# Tuning a nanobody against a bacterial cyclase

The target is a bacterial cyclase, or possibly one domain of it.

Target sequence: MPFVVRIEHSVPSFEKWKQAFDGDPADRKGSGVRRYQILRPQDDPNYVMIDLEFDTAGDAERFLRALERIWSGAGKAFMHNARARVAARVEAKEL

Starting nanobody, numbered sequentially rather than by an antibody scheme: DVQLVESGGGLVQAGGSLRLSCAASGFTSGIIAMYWGRQAPGKGREWVSGIEPSLAPIAYASSVKGRFTISRDNAKNTLYLQMNNLKPEDTALYYCVKQVVTVDEDGNVESDIEYWGQGTQVTVSS

Folding the sequences together gives this model.
């Protein structure tokens, strides 16, 4: 059953952010990410919600812990704008 | 073997532009962030800008905000720093860093390693 790390933060420019996101070489896959999706709130287009999908809860949790370590490094004040959490996919169905 | 090679530095007049490159090679296993730092003569190191694989907010030090832009080319495994409207106080050795973090099965940070390039000199004349 897939597990998701959901990441949310504001972006000054979605277009520039998306270009940077797309330029992430191989490391999402090497980090255990199997799929992802990007959502934008209709009422706040300069905000992104990113779901990174993992095969196990352990992989998702280790990814989140590593990300939080990176975000908390000295001199990296930008980290407090982003939020992330692990979630289980309880159900997905096509009707 | 991990290697980071910076290039693109040089001498430029105030108001000019330069684009720095950091070519990364070598395999690493873990969660990766990359960033640019700089060290002016007789000064401590200053963090300039960074990104990480999930691309939570791209950040810039206040001294360079609006003038510098970080980006990455996936196909070339290369990190860039576009520097516009350069000022004499931007004179420094610019270096890139690759941070690699692993977490063990108990949820503890197992390693947090930084690989450093040798740097590329930027000199801005008035």
């Amino acid at each position: 059953m897939p597990f998701v790390v959901r990441i949310e933060h504001s972006v000054p420019s979605f277009e520039k952010w998306k270009q940077a996101f797309d330029g992430d070489p191989a490391d999402r896959k090497g980090s255990g990410v199997r799929r992802y999706q990007i959502l934008r709130p209709q009422d706040d287009p300069n905000y992104v919600m990113i779901d990174l999908e993992f095969d196990t809860a352990g992989d998702a949790e280790r990814f989140l812990r590593a990300l939080e370590r990176i975000w908390s490094g000295a001199g990296k004040a930008f980290m407090h704008n982003a939020r992330a959490r692990v979630a289980a996919r309880v159900e997905a169905k096509e009707l | 073997d991990v290697q980071l090679v910076e290039s693109g530095g040089g001498l430029v007049q105030a108001g000019g532009s330069l684009r720095l490159s950091c070519a990364a090679s070598g395999f690493t296993s873990g969660i990766i962030a990359m960033y640019w730092g700089r060290q002016a003569p007789g000064k401590g190191r200053e963090w300039v800008s960074g990104i990480e694989p999930s691309l939570a907010p791209i950040a810039y030090a206040s001294s360079v905000k609006g003038r510098f832009t970080i980006s990455r080319d996936n196909a070339k495994n290369t990190l860039y720093l576009q520097m516009n409207n350069l000022k004499p106080e931007d004179t420094a050795l610019y270096y890139c860093v690759k941070q690699v973090v692993t977490v063990d099965e108990d949820g503890n940070v197992e390693s947090d390693i930084e690989y450093w390039g040798q740097g590329t000199q930027v000199t801005v004349s008035s």

Every structure and binding outcome here comes from computation, not from experiment.

## Step 1

Changing A to Y at position 56 and V to Y at position 103 severely compromises predicted affinity. In the parent sequence, CDR2's A56 touches target W71, and CDR3's V103 rests against target R62, R65 and A66. The variant cannot be placed reliably, perhaps because an aromatic ring is too bulky at one or both sites.

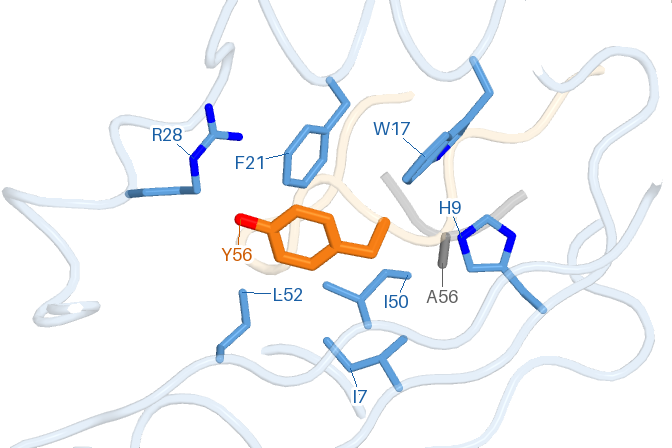
A to Y at position 56 near target H9, W17 and F21, with the old side chain gray, the new one orange and target residues blue. The close-ups each come from a single predicted structure, whose polar contacts are dashed; a bond that most other predictions lack is treated as absent in the text.

## Step 2

Should we change S to Y at position 54, G to P at position 107 and D to R at position 112, predicted recognition deteriorates sharply. Y54 reaches more of the target, including F21 and F63, but the pose shifts. R112 replaces a salt bridge to target R69 with a like charge, a plausible cost.

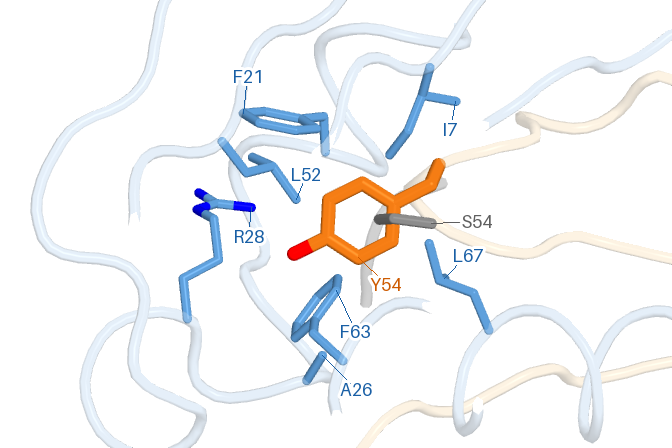
S to Y at position 54, with target I7, F21, F63 and L67.

## Step 3

With S to R at position 54 and L to D at position 55, the binder is likely looser than the parent sequence. In a shifted pose, R54 pairs with target D24, but D55 loses leucine's contacts with target W17 and F21 and its backbone hydrogen bonds. A carboxylate probably suits this aromatic patch poorly.

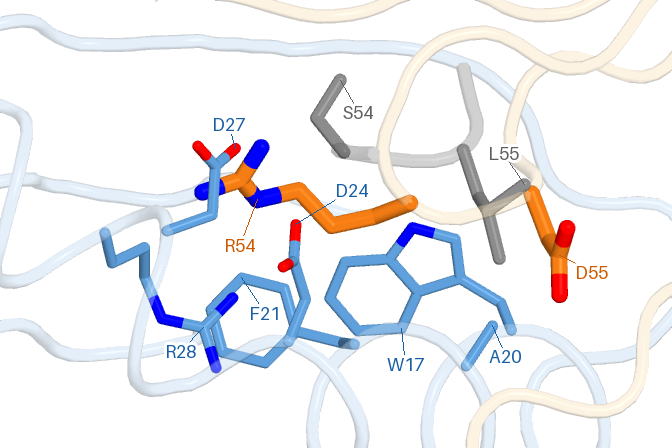
S to R at position 54 and L to D at position 55, with target W17, F21 and D24 and the old binder laid onto the new pose.

## Step 4

As for I to V at position 31, S to E at position 54 and Q to V at position 99, the modelled variant binds more loosely. The pose moves, and E54 pairs with target R28 but sits near the like-charged target D24. V99 cannot make glutamine's hydrogen bond to target K76.

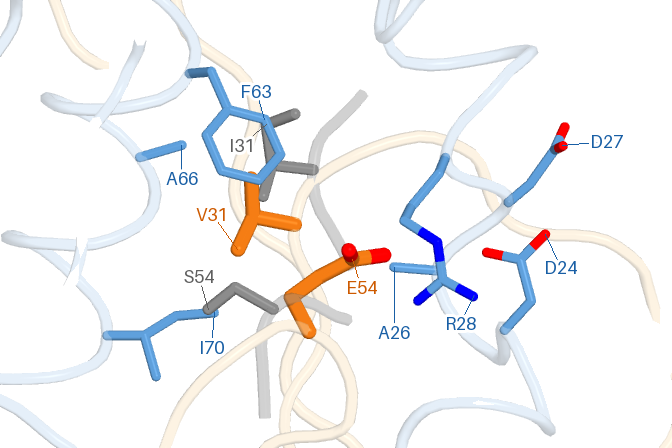
S to E at position 54 and I to V at position 31, with target D24, R28 and F63.

## Step 5

Consider P to L at position 53, A to G at position 56 and E to D at position 105. Together they greatly help predicted binding, and the variant becomes the parent sequence. L53 meets target P25, G56 gives up contact with target W71, and D105 makes a backbone hydrogen bond to target R62. The pose shifts, bringing binder L55 against target I7 and L67. Replacing proline and adding glycine may let CDR2 settle better, though no substitution is tested alone.

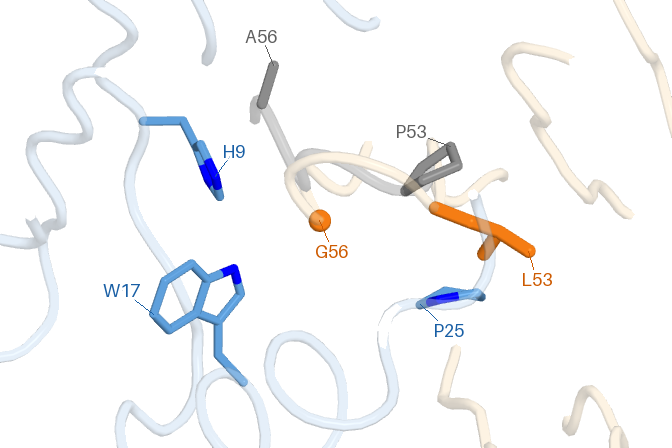
P to L at position 53 and A to G at position 56, with target H9, W17 and P25 and the old binder laid onto the new pose.

## Step 6

Changing I to T at position 31, G to R at position 50 and I to F at position 58 heavily compromises predicted affinity. Smaller and more polar, T31 in CDR1 loses target F63 and L67. F58 drops a backbone hydrogen bond to target N81. R50's new bonds to the target backbone apparently do not compensate.

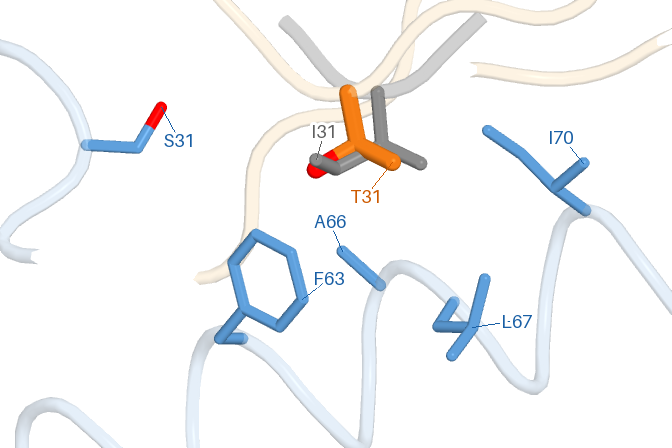
I to T at position 31, with target F63, A66, L67 and I70.

## Step 7

Should we change I to V at position 31, E to L at position 52 and L to I at position 53, recognition is expected to deteriorate. V31 keeps its partners, but binder L52 loses glutamate's contact and hydrogen bond with target W71. I53 moves from target P25 to D24, and binder L55 loses its backbone bond to target H9.

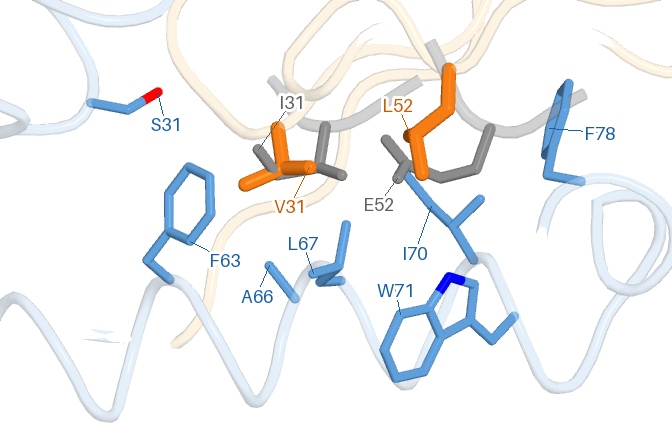
I to V at position 31 and E to L at position 52, with target F63, L67, W71 and F78.

## Step 8

With S to G at position 54, P to G at position 57 and D to G at position 105, the binder is likely far looser. P57 nestles among target H9, W71, F78 and A82, whereas glycine only grazes that area. The bond from position 105 to target R62 also goes. Added glycines may leave the loops too flexible.

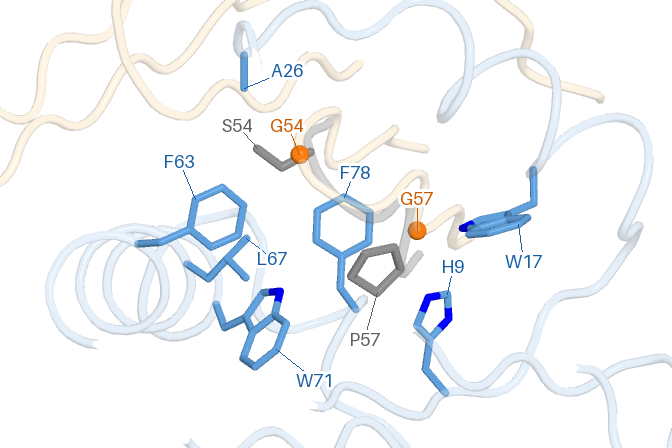
P to G at position 57 and S to G at position 54, with target H9, W71 and F78.

## Step 9

As for I to M at position 51, P to A at position 57 and D to Q at position 112, predicted binding is much weaker. M51 hardly meets the target, and A57 loses target W71 and A82. Neutral Q112 hydrogen-bonds to target R69 but gives up the salt bridge. Both losses plausibly contribute.

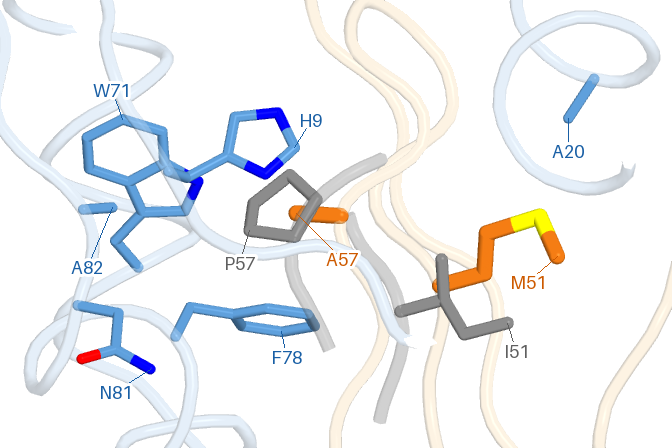
P to A at position 57 and I to M at position 51, with target H9, W71, F78 and A82.

## Step 10

Take E to R at position 52 and L to T at position 55. The pair badly hurts predicted binding. R52 loses target W71 and F78. Short, polar T55 keeps only target I7, shedding leucine's other nonpolar contacts and its backbone bonds to target H9 and W17.

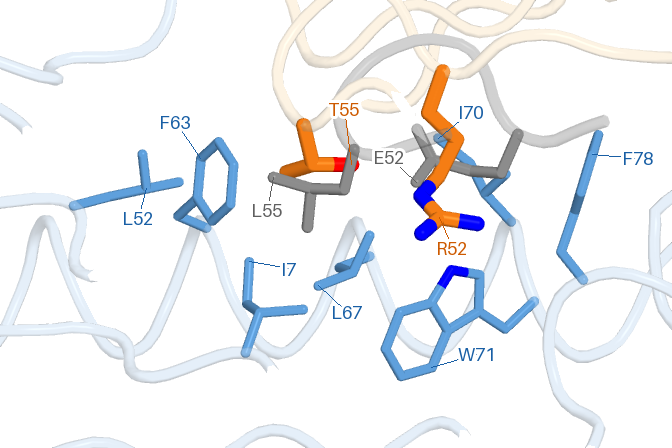
L to T at position 55 and E to R at position 52, with target I7, L67, W71 and F78.

## Step 11

Changing A to D at position 33, S to R at position 54 and V to I at position 103 strongly compromises predicted affinity. D33 and R54 form salt bridges with target K76 and D27, respectively, while I103 keeps valine's partners. However, binder L55 and P57 lose interactions with target H9, suggesting that the new charges unsettle CDR2.

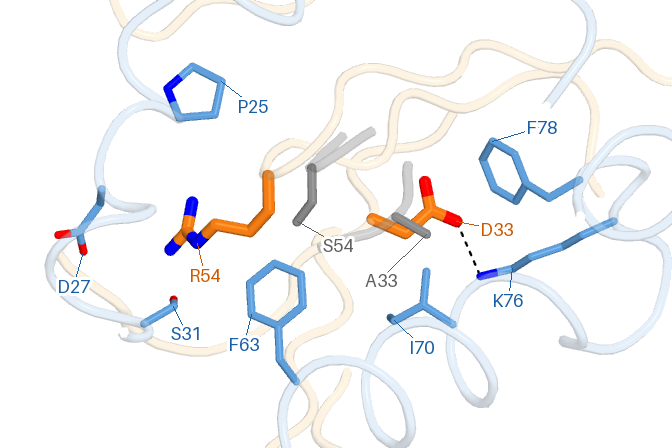
S to R at position 54 and A to D at position 33, with target D27, I70 and K76.

## Step 12

Should we change I to T at position 32, E to L at position 52 and P to M at position 57, predicted recognition improves, giving a new parent sequence. T32 only brushes the target. Binder L52 covers target L67, I70, W71 and F78 without burying a charge, and M57 retains target H9, W71 and F78. Binder Y35 gains a hydrogen bond to the backbone of target G75. Since L52 also appears in step 7's weaker variant, its value may depend on its neighbors.

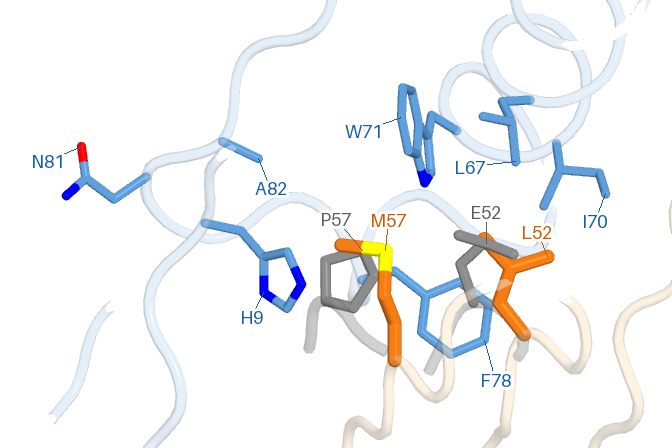
E to L at position 52 and P to M at position 57, with target H9, L67, W71 and F78.

## Step 13

With V to D at position 103 and E to V at position 114, the binder is likely looser. Position 114 has little target contact either way. D103 keeps target R62 but loses R65 and A66, and binder D105 loses its salt bridge to target R62. Despite the nearby arginines, position 103 seems to need a nonpolar side chain.

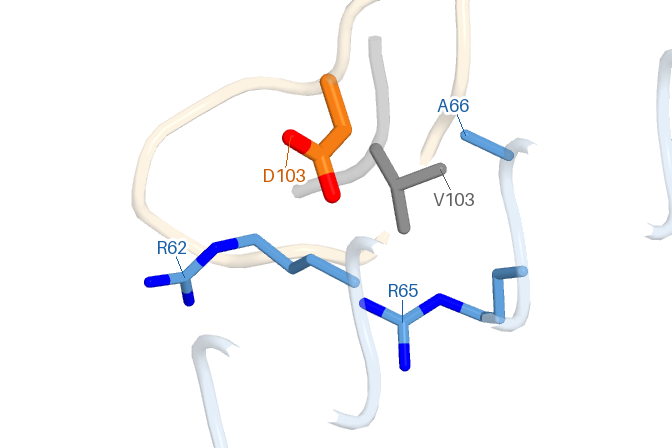
V to D at position 103, with target R62, R65 and A66.

## Step 14

As for G to L at position 50 and Q to G at position 99, the modelled variant binds far more loosely. G99 gives up only faint contacts. L50 reaches target F78, while binder Y35 loses target G75 and F78, so the added bulk may displace the tyrosine.

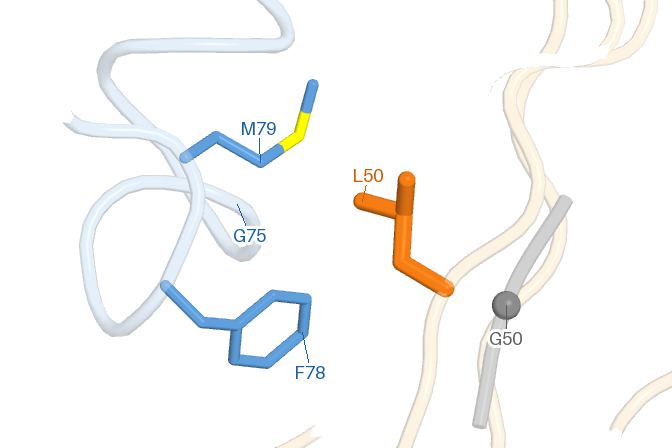
G to L at position 50, with target G75, F78 and M79.

## Step 15

Consider G to E at position 30, V to M at position 103 and D to L at position 105. They hurt predicted binding. E30 remains peripheral, and M103 keeps valine's partners. The clearest loss is the salt bridge to target R62, which uncharged L105 replaces with a backbone hydrogen bond.

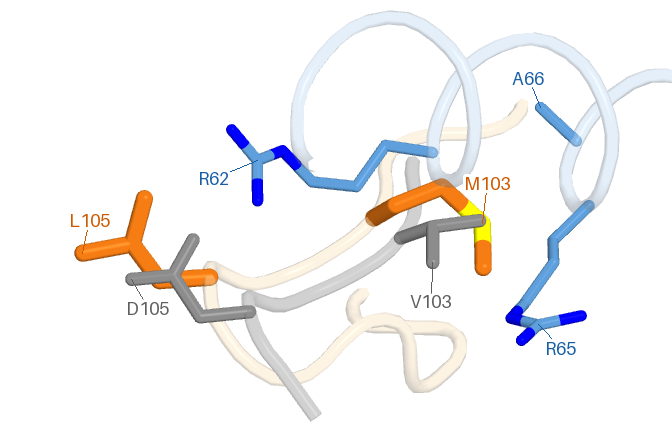
V to M at position 103 and D to L at position 105, with target R62, R65 and A66.

## Step 16

Changing S to A at position 54 and V to I at position 103 boosts predicted affinity, and both enter the parent sequence. A54 keeps its contact with target F63 and its backbone bond to target R28. It releases target D27, which now hydrogen-bonds with binder T32. I103 has valine's partners and may fit them more snugly, although neither substitution can be credited alone.

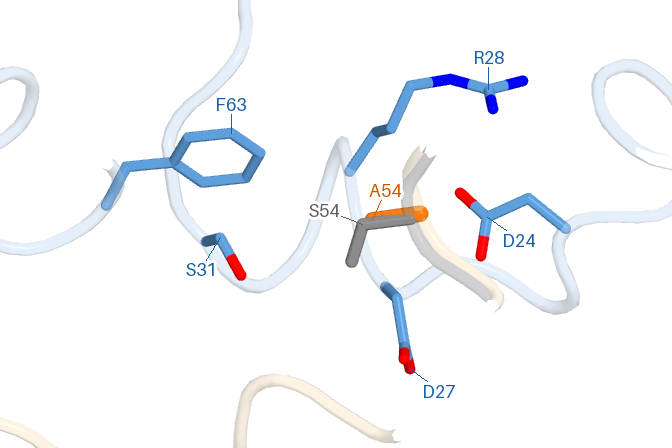
S to A at position 54, with target D27, R28 and F63.

## Step 17

Should we change I to R at position 51 and L to S at position 52, predicted recognition deteriorates. R51 gains a salt bridge with target D24, but little S52 loses target L67 and W71, and binder T32 lets go of target D27. The new charge pair apparently cannot offset these losses.

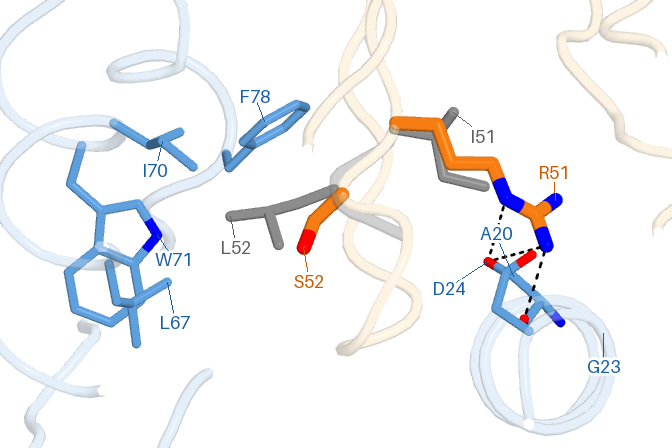
L to S at position 52 and I to R at position 51, with target D24, L67, W71 and F78.

## What this target wants from a binder

The best design combines the substitutions from steps 5, 12 and 16. It is predicted to bind far better than the starting nanobody, with a confidently modelled interface.

Final sequence: DVQLVESGGGLVQAGGSLRLSCAASGFTSGITAMYWGRQAPGKGREWVSGILLALGMIAYASSVKGRFTISRDNAKNTLYLQMNNLKPEDTALYYCVKQVVTIDDDGNVESDIEYWGQGTQVTVSS

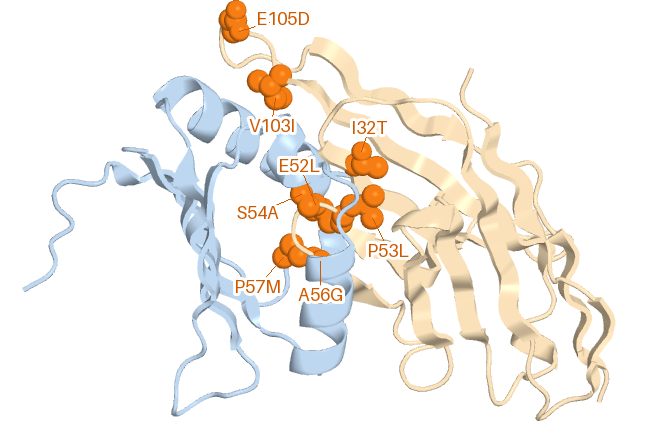
The final complex, with the target pale blue, the binder pale orange and side chains that differ from the start as orange spheres.

The predictions favor a nonpolar center. Binder I31, L52, L55 and M57 cover a surface formed by target I7, H9, F63, L67, I70, W71 and F78, while V101 and I103 lie along the target helix around A66. Polar partners secure the edges: binder D105 and D112 pair with target R62 and R69, T32 bonds to target D27, and Y35 to the backbone of target G75.

They also favor small residues on the binder, with alanine at 54 and glycine at 50 and 56. Variants fare worse with bulk at those sites, shorter side chains at 31, 55 or 57, or no negative charge at 105 or 112. New salt bridges from 33, 51 or 54 do not rescue variants that lose other contacts. Because substitutions always come in groups, each preference remains an inference.